Side-chain substitutions in a minibinder against FliH

The target is the flagellar assembly protein FliH from an Acidobacteriaceae bacterium. The site lies mainly in the C-terminal half of the sequence shown, where helices present a largely hydrophobic surface bordered by charged residues and a strand.

Target sequence: MAKVIRRPAEPLTPIEWPPAGGRAEGKPAIESEPAELAQLKSEVASLQAKLQSSRADVERRIEEALASGRRDGDESARQHFERQLDSERSKLREMMRDVAAAGPKLRRETEEDLVRLSVAISRRILHRELTVDPEALSGLVKAAFDRLDQREIHQVRTDPQSVTTVRKLVEGLDLPRAVKVISDAALGGGSLLIETTRGQLDASIETQLNEIQRGFIDIVRHS

Starting binder, 63 residues: MSVKQIVGIVLSIVAWLKMKNAKDDDERKHYGDLLEKKFKFLFDDGAGYRWKPNEEEKKKLKS

Co-folded model of the target and the binder:
């Protein structure tokens, strides 16, 4: 009788995709190390599968958030943003692989170190996106204005290289009162200070990253 | 697109890498639960900005 009632694609065919020759028989004179190697190979395969699942879930949530905020007829902009995100995801994967291979022990991390690393990587992505995509500033401005009573906004201060773009964005928002957009040479890239009748909102990228980091660390410590 | 969304994506990838280094199922579940809590935080409004009241608003808080 055949070896199996059903005959799946047998990996013993000469060259096809069954390089199953990497199984346990290829290494003489090794006992506990072959078992540890086989365990590590299994862990790598399992983690690769889980990485794919986690990546798919993250990508789905980004797509949902984009879809909930979209206007009709803006499909081309969504597709361009998705390609930019895929490019940055590839660079992130390579950077994380380099960190893992550099020899520092990543397995000794606290939850706080995970948050700090994530924010540091995000900072690099955001600064690069500001350099490459002029529409990145549009999202920053719109999100900050949605946090405020727009009737109370009278001034926006930003860095000199962004002022023309921010002024066009603010004029395009059809705000209920005139808003001055001024440049401040002391401000670095991605700075956004919004003056209102009740005070100032700092929506600068660095402020957002620092406040997000603090908020996550607080959550980690209180759980 | 917001800063919170980008941080959330990166955090998910980093947490996934930590799960690959997990030594047992309890540690793996720990990172999975942490990831879920951070997704909830990212969809809560309000985080990530700093507010500084002006002089008139400060006077109201003091009286």
């Amino acid at each position: 009788m055949a070896k199996v009632i059903r005959r799946p694609a047998e990996p013993l065919t000469p060259i096809e995709w069954p390089p199953a020759g990497g199984r346990a028989e290829g290494k003489p004179a090794i006992e506990s190390e072959p078992a540890e190697l086989a365990q590590l190979k299994s862990e790598v395969a399992s983690l690769q599968a889980k990485l794919q699942s986690s990546r798919a879930d993250v990508e789905r949530r980004i797509e949902e958030a984009l879809a909930s905020g979209r206007r009709d007829g803006d499909e081309s902009a969504r597709q361009h943003f998705e390609r930019q995100l895929d490019s940055e995801r590839s660079k992130l994967r390579e950077m994380m692989r380099d960190v893992a291979a550099a020899g520092p022990k990543l397995r000794r991390e606290t939850e706080e170190d995970l948050v700090r690393l994530s924010v540091a990587i995000s900072r690099r992505i955001l600064h690069r996106e500001l350099t490459v995509d002029p529409e990145a500033l549009s999202g920053l401005v719109k999100a900050a204005f949605d946090r405020l009573d727009q009737r109370e906004i009278h001034q926006v201060r930003t860095d000199p290289q962004s002022v023309t773009t921010v002024r066009k964005l603010v004029e395009g928002l059809d705000l209920p009162r005139a808003v001055k957009v001024i440049s401040d040479a002391a401000l670095g890239g991605g700075s956004l200070l919004i003056e209102t009748t009740r005070g100032q909102l700092d929506a600068s990228i660095e402020t957002q990253l620092n406040e997000i980091q603090r908020g996550f660390i607080d959550i980690v410590r209180h759980s | 697109m917001s800063v919170k969304q980008i941080v959330g994506i990166v955090l998910s990838i980093v947490a996934w890498l930590k799960m690959k280094n997990a030594k047992d199922d309890d540690e793996r579940k720990h990172y999975g639960d942490l990831l879920e809590k951070k997704f909830k935080f990212l969809f809560d409004d309000g985080a990530g900005y700093r507010w500084k009241p002006n002089e008139e608003e400060k006077k109201k808080l003091k009286s």

The binder's first two helices lie against the target's helices, and a loop leads from them to a short strand and a third helix. All structures and binding outcomes here are computed predictions, not measurements. Each variant is made from, and compared with, the best design so far, called the incumbent. Substitutions always refer to the binder.

Variant 1. S12P changes a serine in the first helix that has no steady contact with the target. The variant is predicted to associate less readily than the incumbent and is dropped. No reliable bound arrangement emerges. Proline cannot donate a backbone hydrogen bond, so it probably distorts a helix whose other residues meet the target.

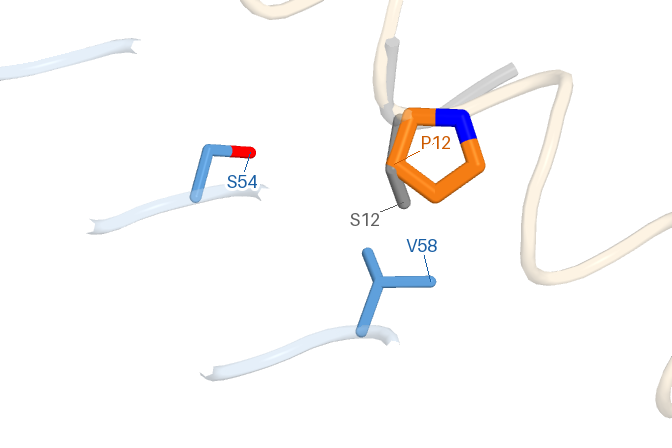
S12P near target S54 and V58, with the variant laid onto the earlier pose; in close-ups the old side chain is gray, the new one orange and target residues blue. These views use one predicted model apiece and draw its polar contacts as dashes; the text follows the consensus of the predictions, so the two can differ.

Variant 2. L42E replaces a leucine in the second helix that rests against target F216. No effect on affinity is expected, and the incumbent stays. The pose shifts, and the glutamate finds no steady partner. At this stage the leucine's contact appears dispensable, perhaps because binder L11, K38 and F41 also cover F216 in the starting design.

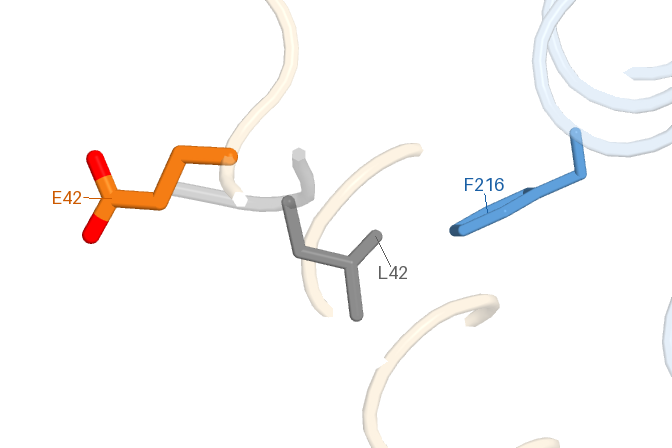
L42E beside target F216.

Variant 3. G48Y puts an aromatic ring on a loop glycine that grazes target T207, Q208, E211 and I212. The predicted binding outlook is neutral, so glycine is kept. The tyrosine lies against target E211 and I212, while binder I6 loses target S122. The gain in one place may be offset by the loss in another.

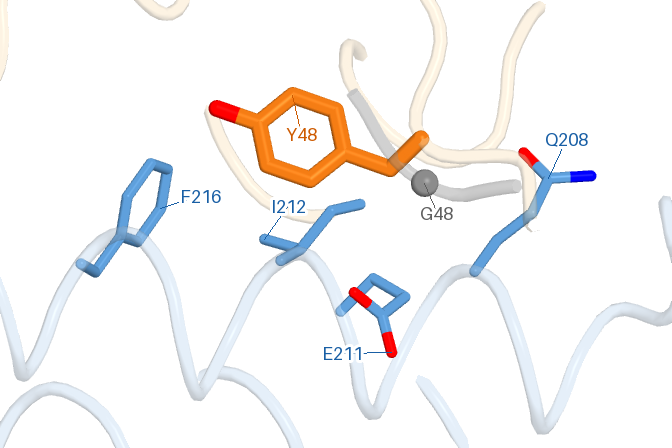
G48Y with target Q208, E211, I212 and F216.

Variant 4. N54F changes an asparagine just past the binder's strand. It hydrogen-bonds to the backbone of target T197, and it both rests against target R198 and pairs with it backbone to backbone. One would expect this variant to bind more weakly than the incumbent, and it is discarded. Its placement on the target is uncertain. A phenylalanine side chain cannot make the asparagine's hydrogen bond, which probably helps secure the end of the strand.

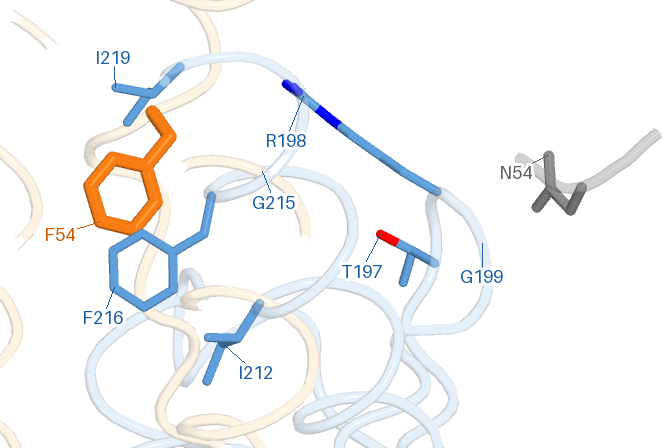
N54F, with the variant laid onto the earlier pose, shown with target residues including T197, R198 and G199.

Variant 5. W51Q replaces the strand's tryptophan, which lies across target R198, G199, Q200 and L201. The variant is predicted to associate less readily, so tryptophan stays. Again no dependable pose is found. Target G199 has no side chain and leaves room for a broad, flat ring, a space that the smaller, polar glutamine presumably fills poorly.

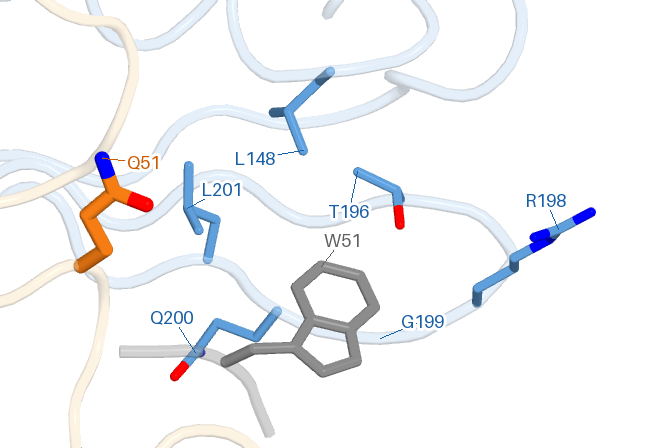
W51Q, with the variant laid onto the earlier pose, among target L148, T196 and R198 to L201.

Variant 6. G46N gives a side chain to a loop glycine that only brushes target R147. The predicted effect on affinity is strongly beneficial, and this variant becomes the incumbent. The asparagine itself merely grazes target E211, but the pose shifts. Binder K37 gains a salt bridge to target E111, and binder R50 approaches the like-charged target R214. Binder V14 and L42 lose their packing against target L114 and F216, respectively. These mixed changes hardly explain so large a gain; replacing a flexible glycine may settle the loop and reseat the binder.

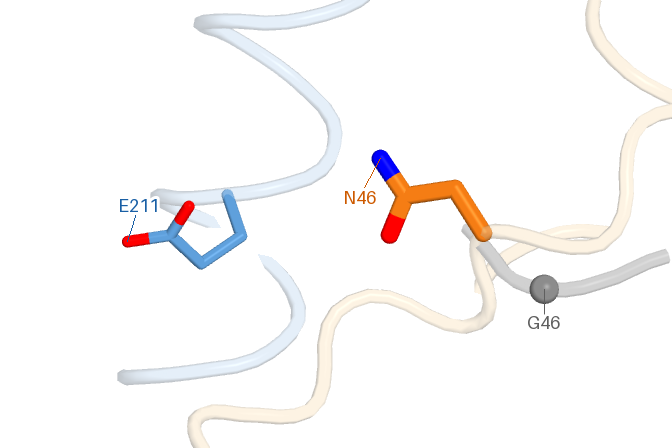
G46N near target E211, with the old binder laid onto the new pose.

Variant 7. N21Q lengthens a first-helix asparagine that has no regular target partner. The predicted binding outlook is strongly negative, and the substitution is rejected. Glutamine makes no steady contact either, but the pose moves and binder Y49 loses a hydrogen bond to the backbone of target A144. The harm seems indirect, and the contacts do not show how so small a change causes it.

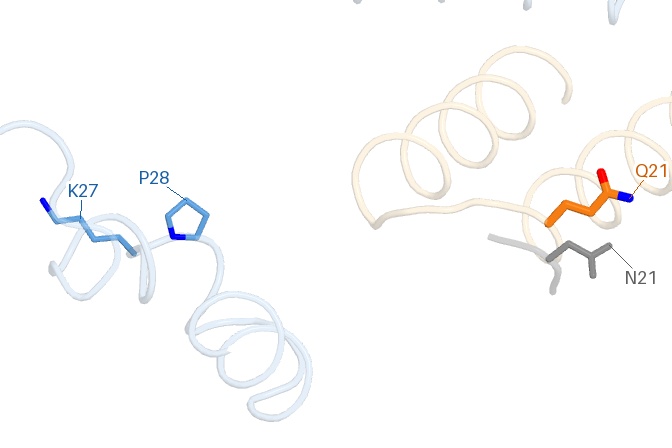
N21Q with target K27 and P28.

Variant 8. D25W replaces an aspartate in the second helix that sits near the like-charged target E16. One would expect the variant to bind far more weakly, so aspartate is retained. The tryptophan has no lasting contact. In the shifted pose, binder V14 regains target L114 and binder N46 hydrogen-bonds to target R147. However, binder V3 leaves target I212, and the bond from binder Y49 to target A144 is again lost. Aspartate often stabilizes the start of a helix, a role that may outweigh any repulsion here.

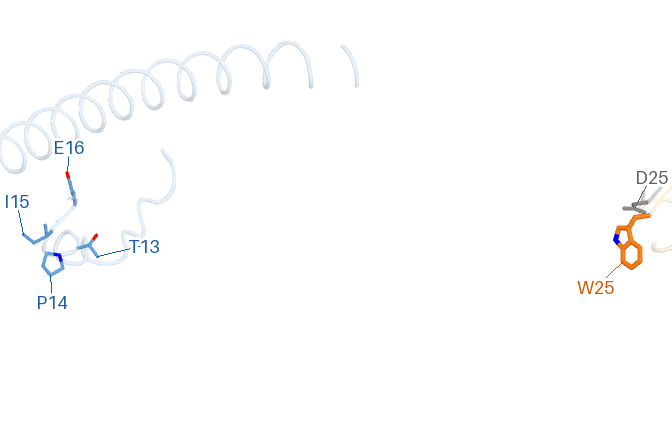
D25W with target T13, P14, I15 and E16.

Variant 9. E27K reverses the charge of a second-helix glutamate without steady target contacts. The variant is predicted to associate less readily than the incumbent and is set aside. The lysine also lacks a partner, and the pose shifts. Contacts offer no explanation, though a positive charge near the start of a helix can destabilize it.

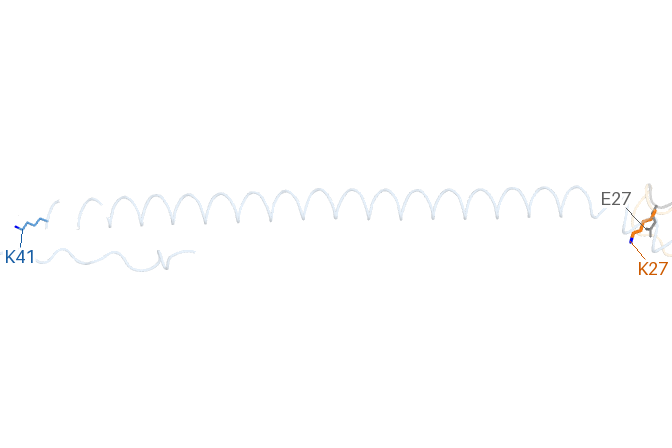
E27K with target K41.

Variant 10. V3L enlarges a first-helix valine nestled among target L126, Q208, L209 and I212. The expected effect on affinity is detrimental, and valine stays. Leucine keeps most of these partners but trades target I212 for I205. The pose shifts, and binder I6 loses target L126. The longer side chain probably nudges the helix out of a seat that suits valine.

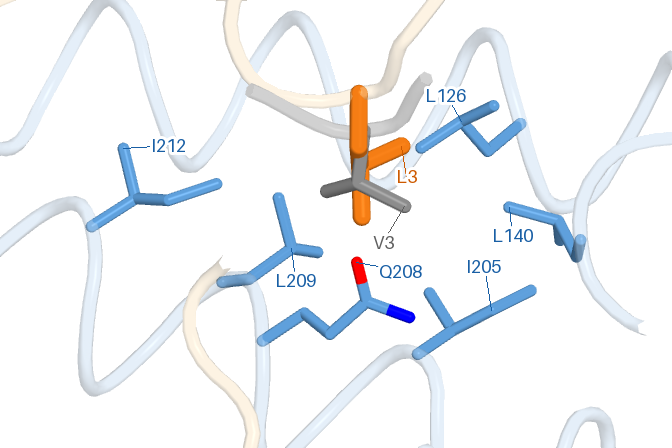
V3L among target L126, L140, I205, Q208, L209 and I212.

Variant 11. A47L enlarges a loop alanine that lightly touches target R147, Q208 and I212. The predicted binding outlook is negative, so the incumbent stands. Leucine packs against target I212, and binder V14 regains target L114. As the pose moves, though, binder V3 and K4 lose target I212, and binder Y49 loses its bond to target A144. The added bulk seems to compete for surface the binder already uses.

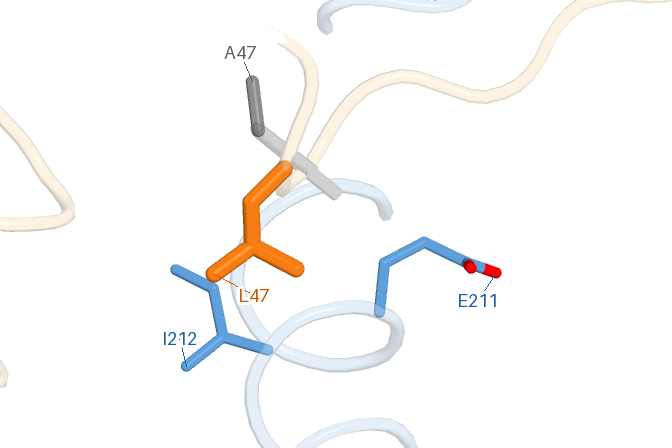
A47L by target E211 and I212, with the old binder laid onto the new pose.

Variant 12. K18R, Y31G and L34K arrive together. Binder K18 grazes target L114, binder Y31 rests on it, and binder L34 contacts both it and target E111. One would expect the variant to bind more weakly, and none of the three is kept. Binder R18 forms a salt bridge with target E111 and packs against target L114, while binder G31 only brushes E111. Binder K34 contacts target E111, V220 and S223, hydrogen-bonding to the V220 backbone. In the shifted pose, binder I6, V14 and L42 gain packing, while V3, K4 and L11 lose some. The new polar bonds may not repay the loss of large nonpolar side chains around target L114, but no single substitution can be blamed.

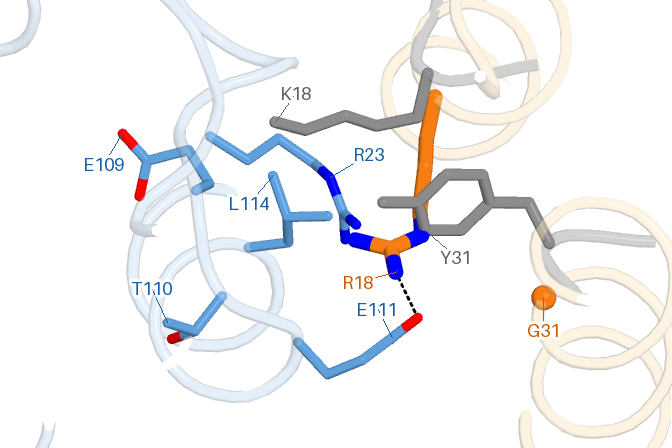
K18R and Y31G near target E109, T110, E111 and L114, with the old binder laid onto the new pose.

Variant 13. L11D replaces a first-helix leucine that sits against target L114, S118 and F216. The variant is predicted to associate far less readily and is discarded. It yields no trustworthy pose. Aspartate would bring a charge into a mostly hydrophobic patch, where shedding its water is likely to be costly.

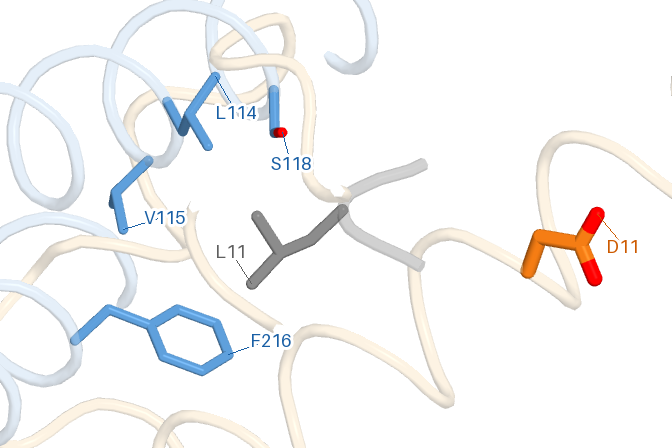
L11D, with the variant laid onto the earlier pose, among target L114, V115, S118 and F216.

Variant 14. V14G removes a first-helix side chain that only skims target L114, S118 and I121. The predicted effect on affinity is beneficial, making this the new incumbent. Glycine has no steady contact, but the binder resettles. Binder I6 gains target I125, binder K38 gains target I219, and binder L42 gains target I212. Meanwhile binder V3 and K4 lose target I212, and binder L11 loses target L114. Glycine usually weakens a helix, but here the space it frees may allow a better overall fit.

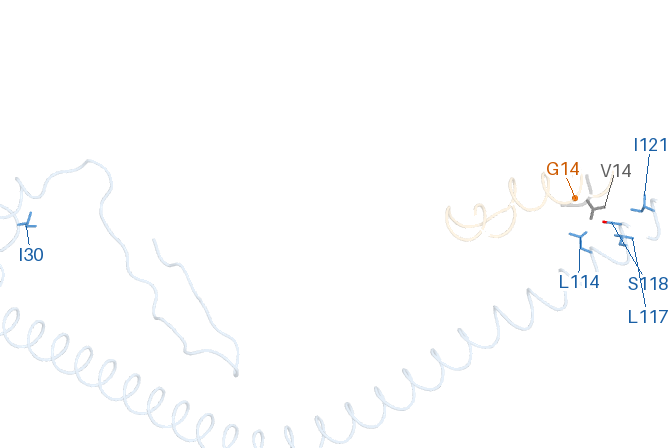
V14G with target L114, L117, S118 and I121.

Variant 15. K18M, K38M and D45P are combined. Binder K18 now rests on target L114, binder K38 lies against target F216 and I219, and the backbone of binder D45 hydrogen-bonds to target R147. The predicted binding outlook is positive, and all three are carried forward. Each methionine keeps its lysine's partners, the proline packs against target R147, and binder L34 gains target V220. Methionine offers similar reach without a charge, which plausibly suits these hydrophobic partners, and proline may stiffen the loop. The individual contributions cannot be separated.

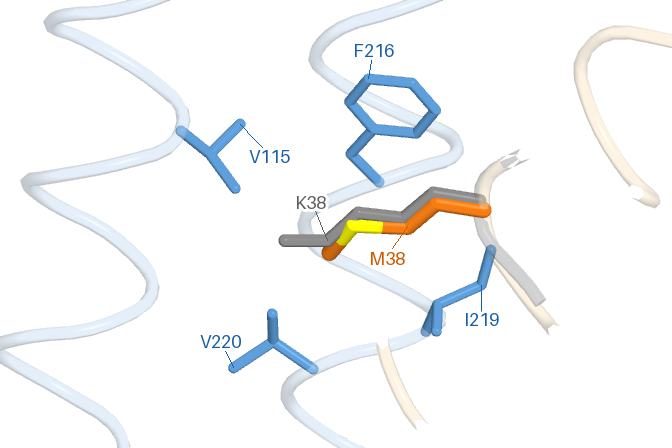
K38M among target V115, F216, I219 and V220.

Variant 16. L61I alters a third-helix leucine with no steady target contact. One would expect the variant to bind about as tightly as the incumbent, which is retained. Isoleucine makes no contact either, and a conservative exchange away from the interface probably changes little.

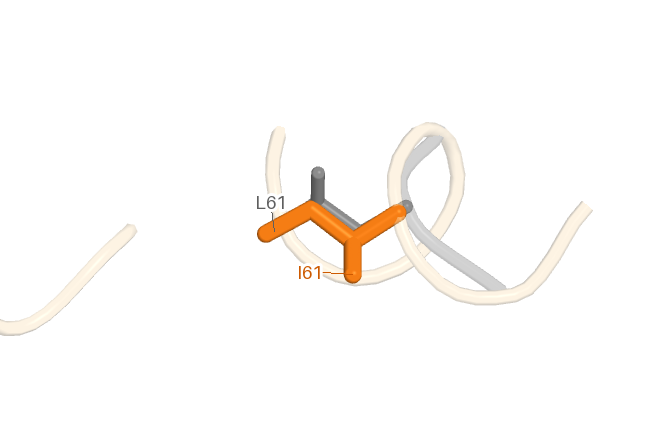
L61I, with no target residue close enough to be drawn.

Variant 17. A15L enlarges a first-helix alanine that has no regular target partner. The variant is predicted to associate more readily and becomes the incumbent. Leucine reaches target L114, while binder M18 gives up that contact. The branched side chain may cover this hydrophobic spot better than the flexible methionine does.

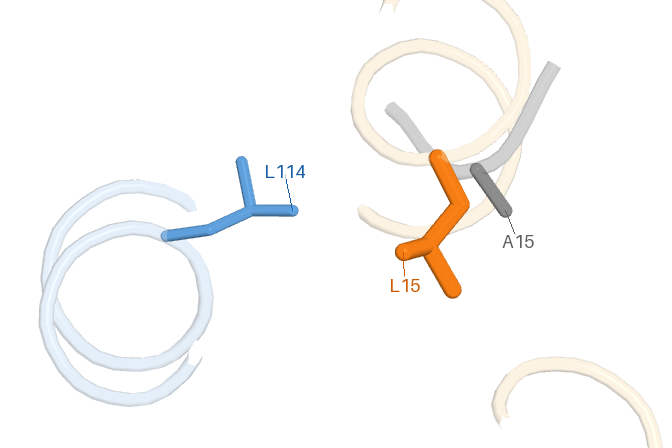
A15L beside target L114.

The best design overall carries V14G, A15L, K18M, K38M, D45P and G46N. It has a confidently modelled interface and is predicted to bind far better than the starting design.

Final sequence: MSVKQIVGIVLSIGLWLMMKNAKDDDERKHYGDLLEKMFKFLFDPNAGYRWKPNEEEKKKLKS

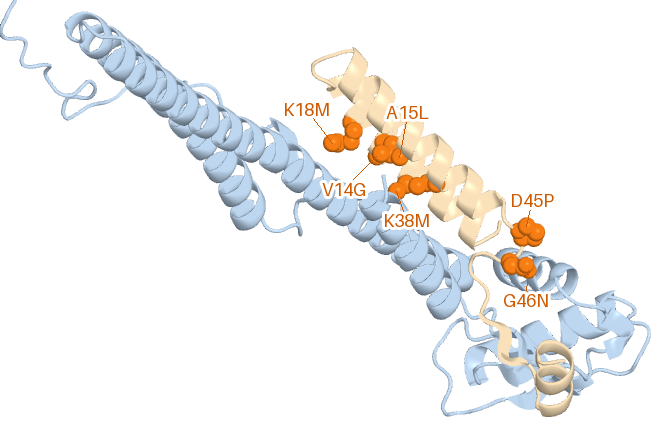
The final complex, with the target pale blue, the binder pale orange and side chains that differ from the start as orange spheres.

On the target's helices, the predictions favor nonpolar side chains of fitting size. Binder V3, I6, V7 and V10 line the surface formed by target S118, I121, I125, L126, L209 and I212, with valine preferred to leucine at position 3. Binder L11, M38, F41 and L42 gather around target F216, and binder L15 covers target L114. Neighboring position 14 does better with glycine than with valine. At the polar rim, binder H30 hydrogen-bonds to target E111.

Along the target's strand, the predictions favor keeping the backbone pairing of binder R50 and K52 with target D202 and Q200. Binder W51 supplies a broad ring over target R198 to L201, and binder N54 a polar side chain for the T197 backbone. Binder R50 and E57 add salt bridges to target E211 and R198, respectively. In the preceding loop, binder P45, N46 and Y49 meet target R147, and asparagine is strongly preferred to glycine at position 46.

The predictions disfavor proline at binder position 12, aspartate at 11, leucine at 47, and loss of W51 or N54. They also argue against N21Q, D25W and E27K, although none of these positions packs against the target. An added contact is not enough by itself, since how the whole binder sits appears to matter as much as what any one side chain touches.